# Refining a minibinder against an arsenate reductase

The target was an arsenate reductase (glutaredoxin) from a Flavobacteriaceae bacterium: MLIYHNPRCRKSREALDYLNQLNIDLSIILYLSNPLNKKNIIDLLSKLKIKAIDLVRKNELLWKSDYSKKILNEDEVISIIIDNPKLIERPVIEYKETAVIARPIEKLYDFLKNIKP

The starting design was a 67-residue minibinder: SPREEYERQLRDFMRELRRRAERREDGTLVYRLRKGGKNIRVIFTGTDPELIDREMRIFLYDFFLRQ

The binder's third strand paired with a target strand through backbone hydrogen bonds to target L26 and I28, and the following loop reached target N34. Alongside, the binder's second helix set F59 against target H5, I28 and L30, and F63 against target L16 and N20. Binder E55 and D62 formed salt bridges with target R8 and R13, respectively.

Every structure here was predicted, and binding was inferred from those models without any measurement. Each candidate was made from, and compared with, the best design so far, called the baseline.

## The paired strand and its approach

The first candidate carried N39R/I43W. Binder N39 had hydrogen-bonded through its backbone to target D25 and L26, while I43 had paired with target I28 and rested on I29. It came out behind in the prediction and was dropped. No reliable bound arrangement emerged, so contacts could not explain the result, although a bulky tryptophan may have disturbed the pairing.

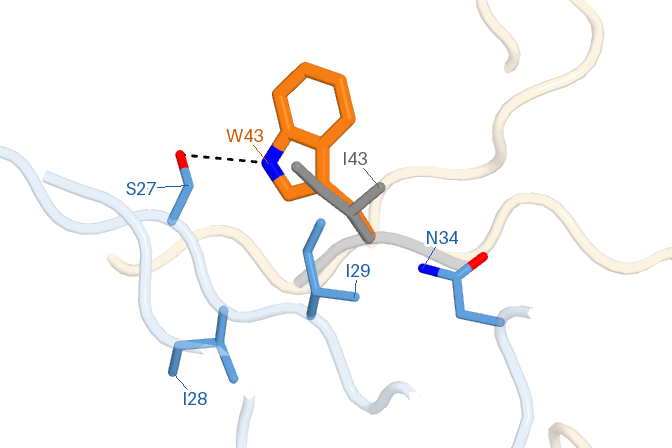
Binder I43W is shown near target S27, I28, I29 and N34, with the old side chain gray, the new one orange and the target residues blue. Each close-up shows one of several predicted models, with close polar atoms joined by dashes; some don't hold up in repeat predictions, and the text doesn't count them.

K38N shortened a binder side chain that had hydrogen-bonded to the backbone of target N20 and lain against N20 and N23. Predicted affinity was higher, and this became the baseline. The asparagine kept that bond and added others to the target's N20 side chain and I24 backbone, while binder K35 settled against N20. A short amide, able to both donate and accept hydrogen bonds, probably suited this polar helix end.

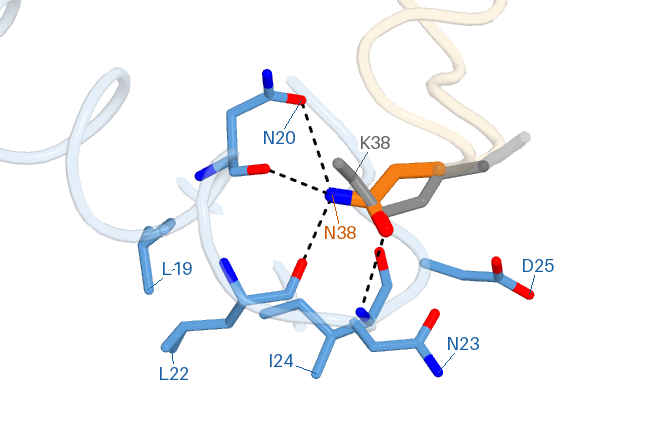
Binder K38N is shown with target N20, N23 and I24.

Next came Y6R/G36D/N39P. Binder Y6 and G36 had lacked steady target contacts, whereas N39 had hydrogen-bonded to target D25 and L26. The candidate was predicted to bind more tightly, and all three swaps were kept. Binder R6 stayed clear of the target, D36 and P39 only grazed it, and N38 lost some contacts, but R41 gained a salt bridge to target D25. That bridge, or stiffening by proline, may have outweighed the lost hydrogen bonds, though no single swap could be credited.

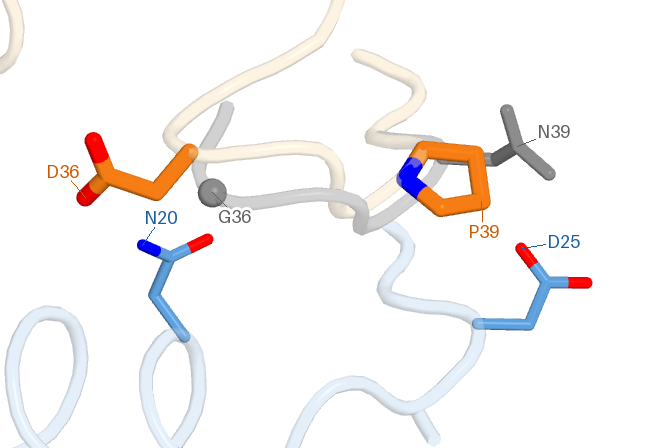
Binder N39P and G36D are shown with target N20 and D25.

## The rim of the site

In N38L/L51E/R66F, the binder residues replaced were the asparagine bonded to target N20 and I24, a leucine against target S33 and an arginine near target R13. Predicted affinity was far lower, so the baseline stood. Binder L38 kept only a contact with target N23, E51 still met S33, and F66 found no steady partner. Leucine's inability to make side-chain hydrogen bonds was a plausible cause, though the other swaps may have contributed.

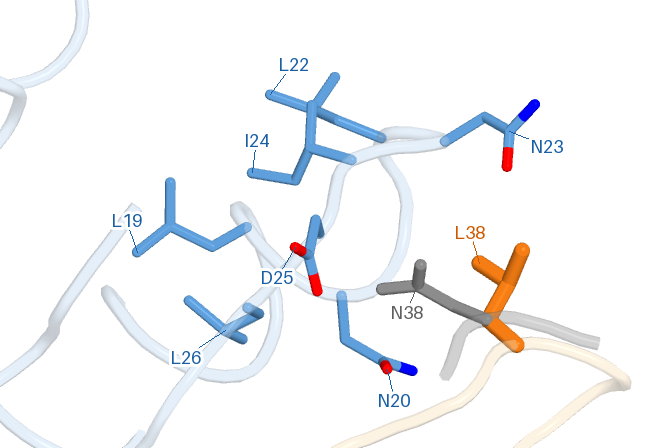
Binder N38L is shown among target N20, N23, I24 and their neighbours.

K35H altered a lysine on the binder's second strand that had leaned on target N20. The predicted effect was negative, and lysine stayed. Histidine still touched N20 and hydrogen-bonded to it through its backbone, so the contacts offered no clear explanation.

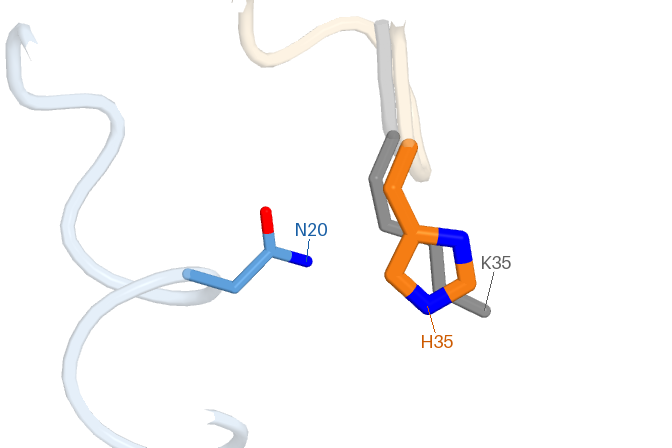
Binder K35H is shown beside target N20.

L51I moved the branch point of a binder side chain resting on target S33. Predicted affinity was essentially unchanged, and the swap was not adopted. Isoleucine made the same contact, suggesting that either shape fitted.

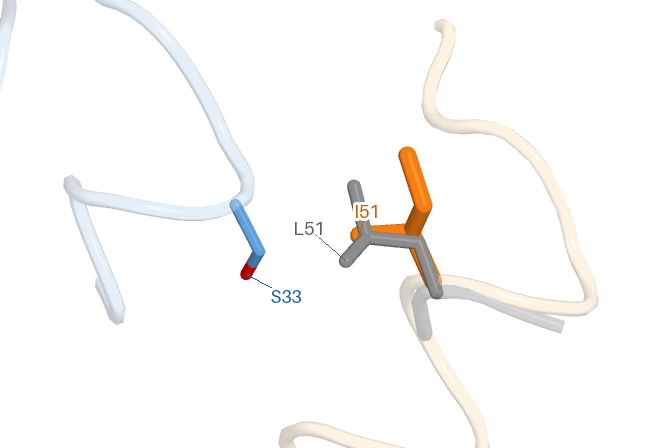
Binder L51I is shown beside target S33.

D62A/L65F changed the binder's second helix, where D62 had formed a salt bridge with target R13 and L65 had made no lasting target contact. The pair came out ahead in the prediction and entered the baseline. Binder A62 only brushed target P7 and R13, F65 had no steady partner, and G46 regained a backbone hydrogen bond to target N34. The bridge was apparently dispensable. Exposed charge pairs often contribute little, and alanine favors a helix more than aspartate does, but the two swaps were not separated.

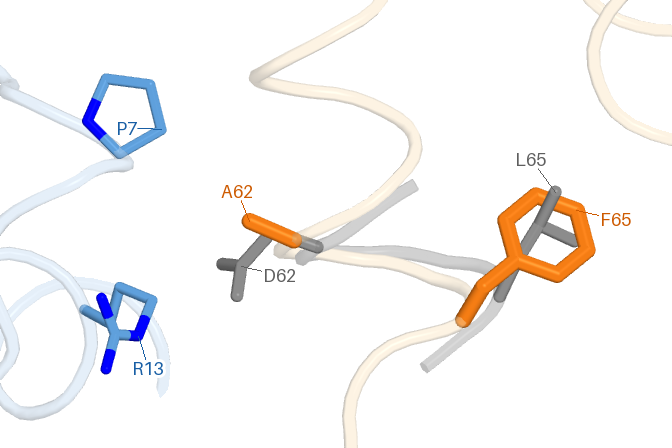
Binder D62A and L65F are shown with target P7 and R13.

## The loop beside target N34

G46Q added a side chain to the binder glycine whose backbone bonded to target N34. The predicted effect was neutral, and glycine was retained. The bond survived, as might be expected of one that needs no side chain, while contacts elsewhere were both gained and lost.

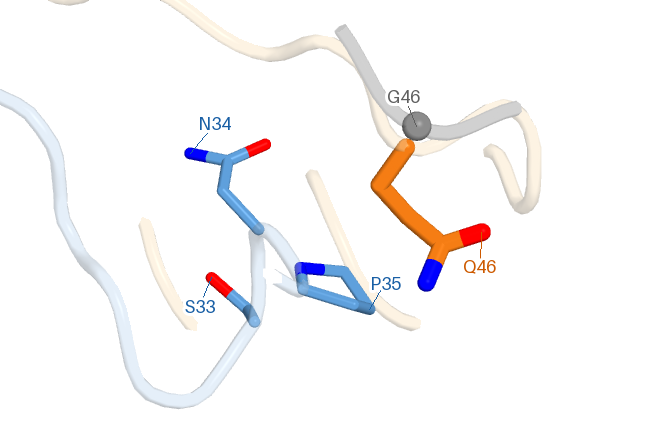
Binder G46Q is shown with target S33, N34 and P35.

M14L/G46Q combined the same loop swap with one at binder M14, a first-helix residue without steady target contact. This candidate finished level with the baseline in the prediction and was set aside. Here Q46 merely skimmed target S33, N34 and P35, which suggested that its hydrogen bond mattered little.

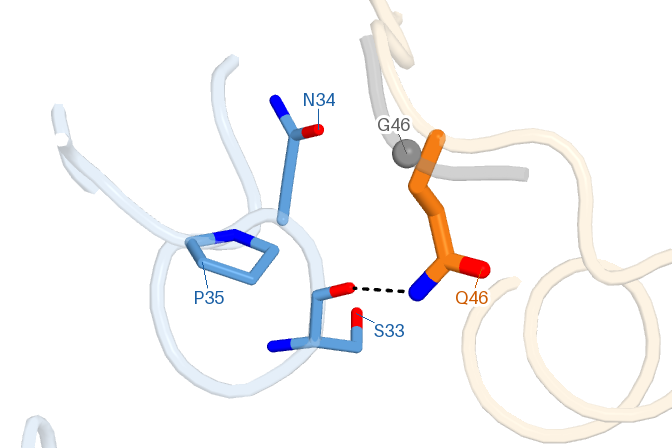
Binder G46Q, from M14L/G46Q, is shown near target S33, N34 and P35.

## The helix face and the strand beside it

R6Y/N38R/I58E restored a binder tyrosine away from the interface, replaced the asparagine bonded to target N20 and I24, and put a charge where I58 had lain against target P7 and R8. It was predicted to bind much more weakly and was discarded. Binder R38 reached the target's N20 backbone and Q21 but lost the asparagine's bonds. E58 formed a salt bridge with target R8 while giving up P7. The new bridge seemingly could not repay the combined losses.

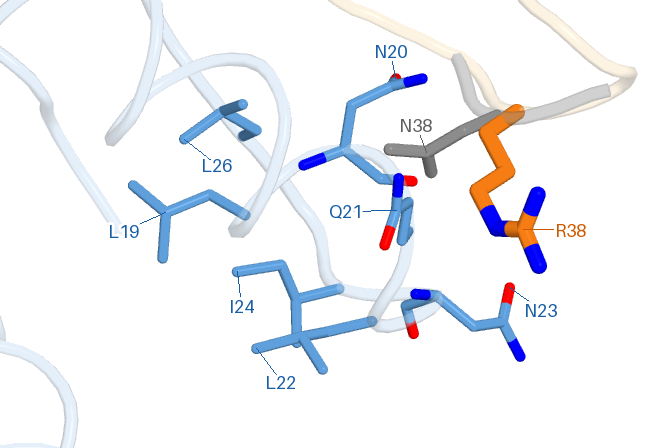
Binder N38R is shown with target N20, Q21, N23 and I24.

Before P39I/I58R/F63L, binder P39 had hardly met the target strand, I58 had covered target P7 and R8, and F63 had rested on target L16 and N20. The swaps were expected to reduce affinity, and none was kept. Binder I39 remained marginal, and L63 scarcely reached L16. R58 placed a positive charge near target R8, which lost its bridge to binder E55. Charge repulsion and poorer hydrophobic packing were both likely contributors.

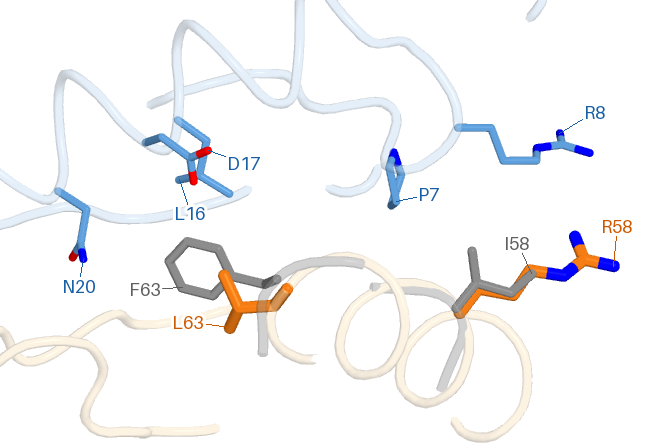
Binder I58R and F63L are shown with target P7, R8, L16 and N20.

N38L/F44H/F63Y again replaced the binder's hydrogen-bonding asparagine, along with F44, which had touched target L30, and F63, which had touched target L16 and N20. Predicted affinity was lower, leaving the baseline in place. Binder L38 met only target N23, H44 made just glancing contacts, and Y63 kept L16 while hydrogen-bonding to N20. Every candidate that removed N38 had now fallen behind, consistent with a useful role for its amide, although each carried other swaps.

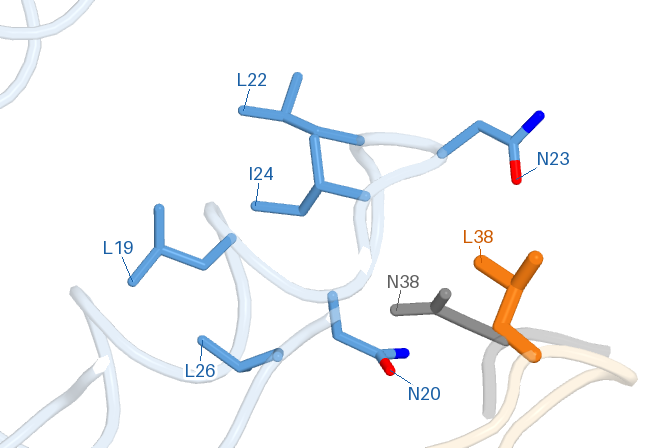
Binder N38L, from N38L/F44H/F63Y, is shown near target N20, N23 and I24.

R41E/E55L changed two charged binder residues. R41 had bridged to target D25 while bonding to L26, S27 and I28, and E55 had bridged to target R8 and touched S33. The candidate came out far behind in the prediction and was rejected. E41 preserved the strand pairing and L55 lay against target L32 and S33, but both salt bridges vanished, as did backbone bonds from binder I43 and T45 to target N34. Lost charge complementarity was the likely cause, with each swap's share unknown.

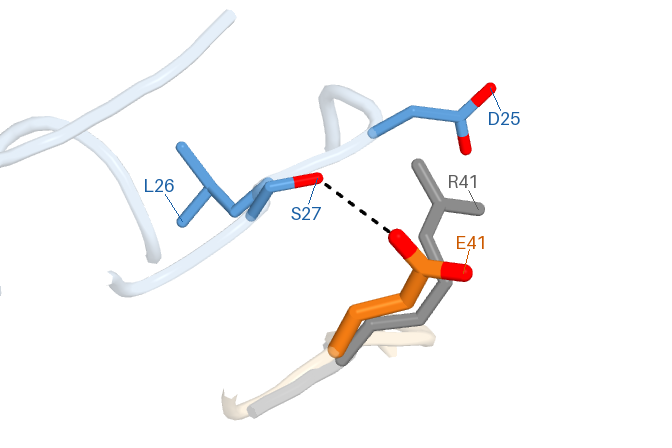
Binder R41E is shown with target D25, L26 and S27.

P39R replaced the binder proline that had lightly touched target D25 and L26. Predicted affinity stayed about the same, and proline remained. Arginine restored the backbone bond to L26 and bridged to D25, but binder R41 lost its own bridge and K35 left target N20. The gains and losses probably cancelled. This tolerance also cast suspicion on I43W in the first candidate, though the background differed.

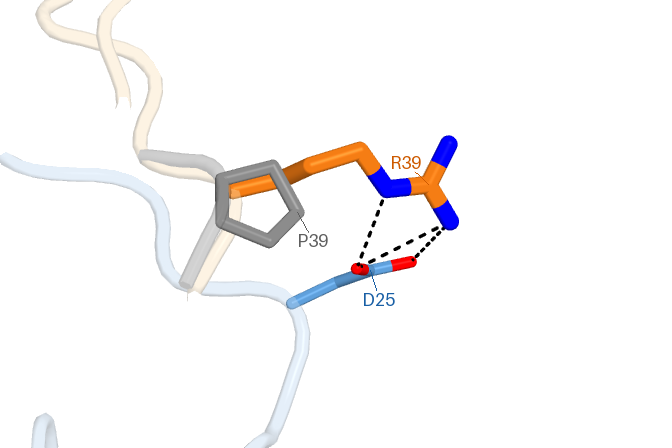
Binder P39R is shown beside target D25.

K35T/G46N/F59K altered the binder's contacts with target N20 and N34, together with the phenylalanine nestled among target H5, P7, L16, I28 and L30. The predicted effect was strongly negative, and the swaps were abandoned. The complex could not be modelled with confidence, leaving no contacts to inspect. Placing a charged lysine in a largely hydrophobic patch was the most plausible cause, but it was not tested alone.

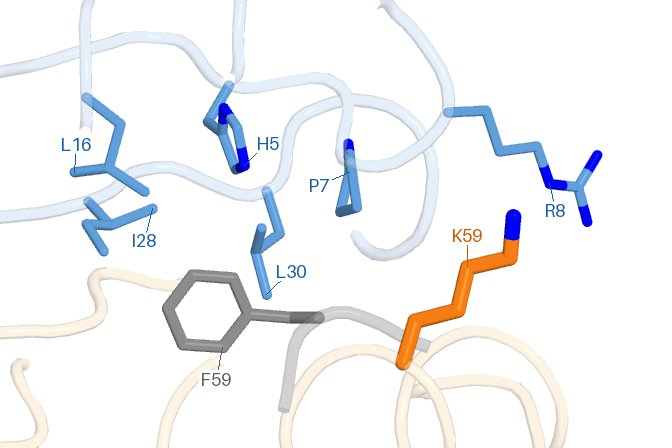
Binder F59K is shown with target H5, P7, L16, I28 and L30.

R66K exchanged one positive binder residue for another where the arginine had sat near the like charge of target R13. It made no appreciable difference to predicted affinity and was not carried forward. Lysine had no steady target contact, suggesting that the earlier repulsion had cost little.

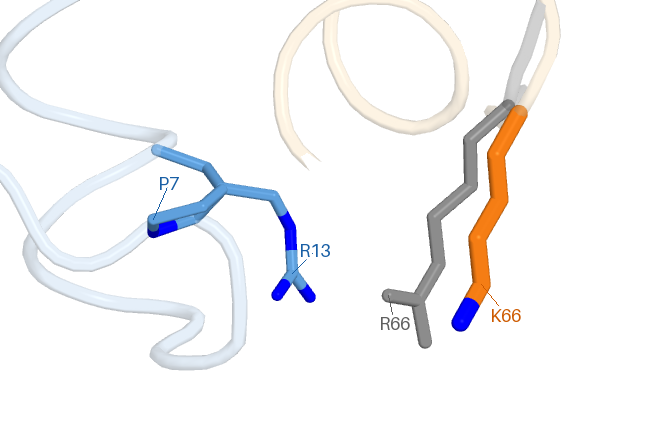
Binder R66K is shown with target P7 and R13.

## The whole interface

The best design carried Y6R/G36D/K38N/N39P/D62A/L65F. Its interface was confidently modelled, and it was predicted to bind far more tightly than the starting design.

Its sequence was: SPREERERQLRDFMRELRRRAERREDGTLVYRLRKDGNPIRVIFTGTDPELIDREMRIFLYAFFFRQ

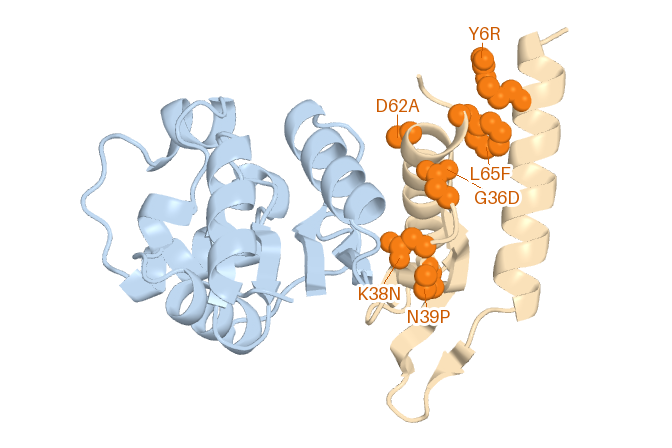
The final complex is shown with the target pale blue, the binder pale orange and the side chains that differ from the start as orange spheres.

The predictions favored a binder strand paired with target L26 and I28 through positions 41 and 43, with hydrophobic I40, V42, I43 and F44 covering the target strand. Beside it, they favored nonpolar I58 and aromatic F59 and F63 over the patch around target P7 and L16. At the rim, the preferred binder residues were a short amide at 38, lysine over histidine at 35, a positive residue at 41 facing target D25 and a negative one at 55 facing target R8. Of these preferences, only those at 35 and 38 rested on single swaps.

Binder positions 39, 46, 51 and 66 tolerated the swaps made there alone, and a salt bridge to target R13 was not required. The predictions disfavored candidates that put charges at 58 or 59, tryptophan at 43, or leucine or arginine at 38, or that removed the bridges to target D25 and R8 together.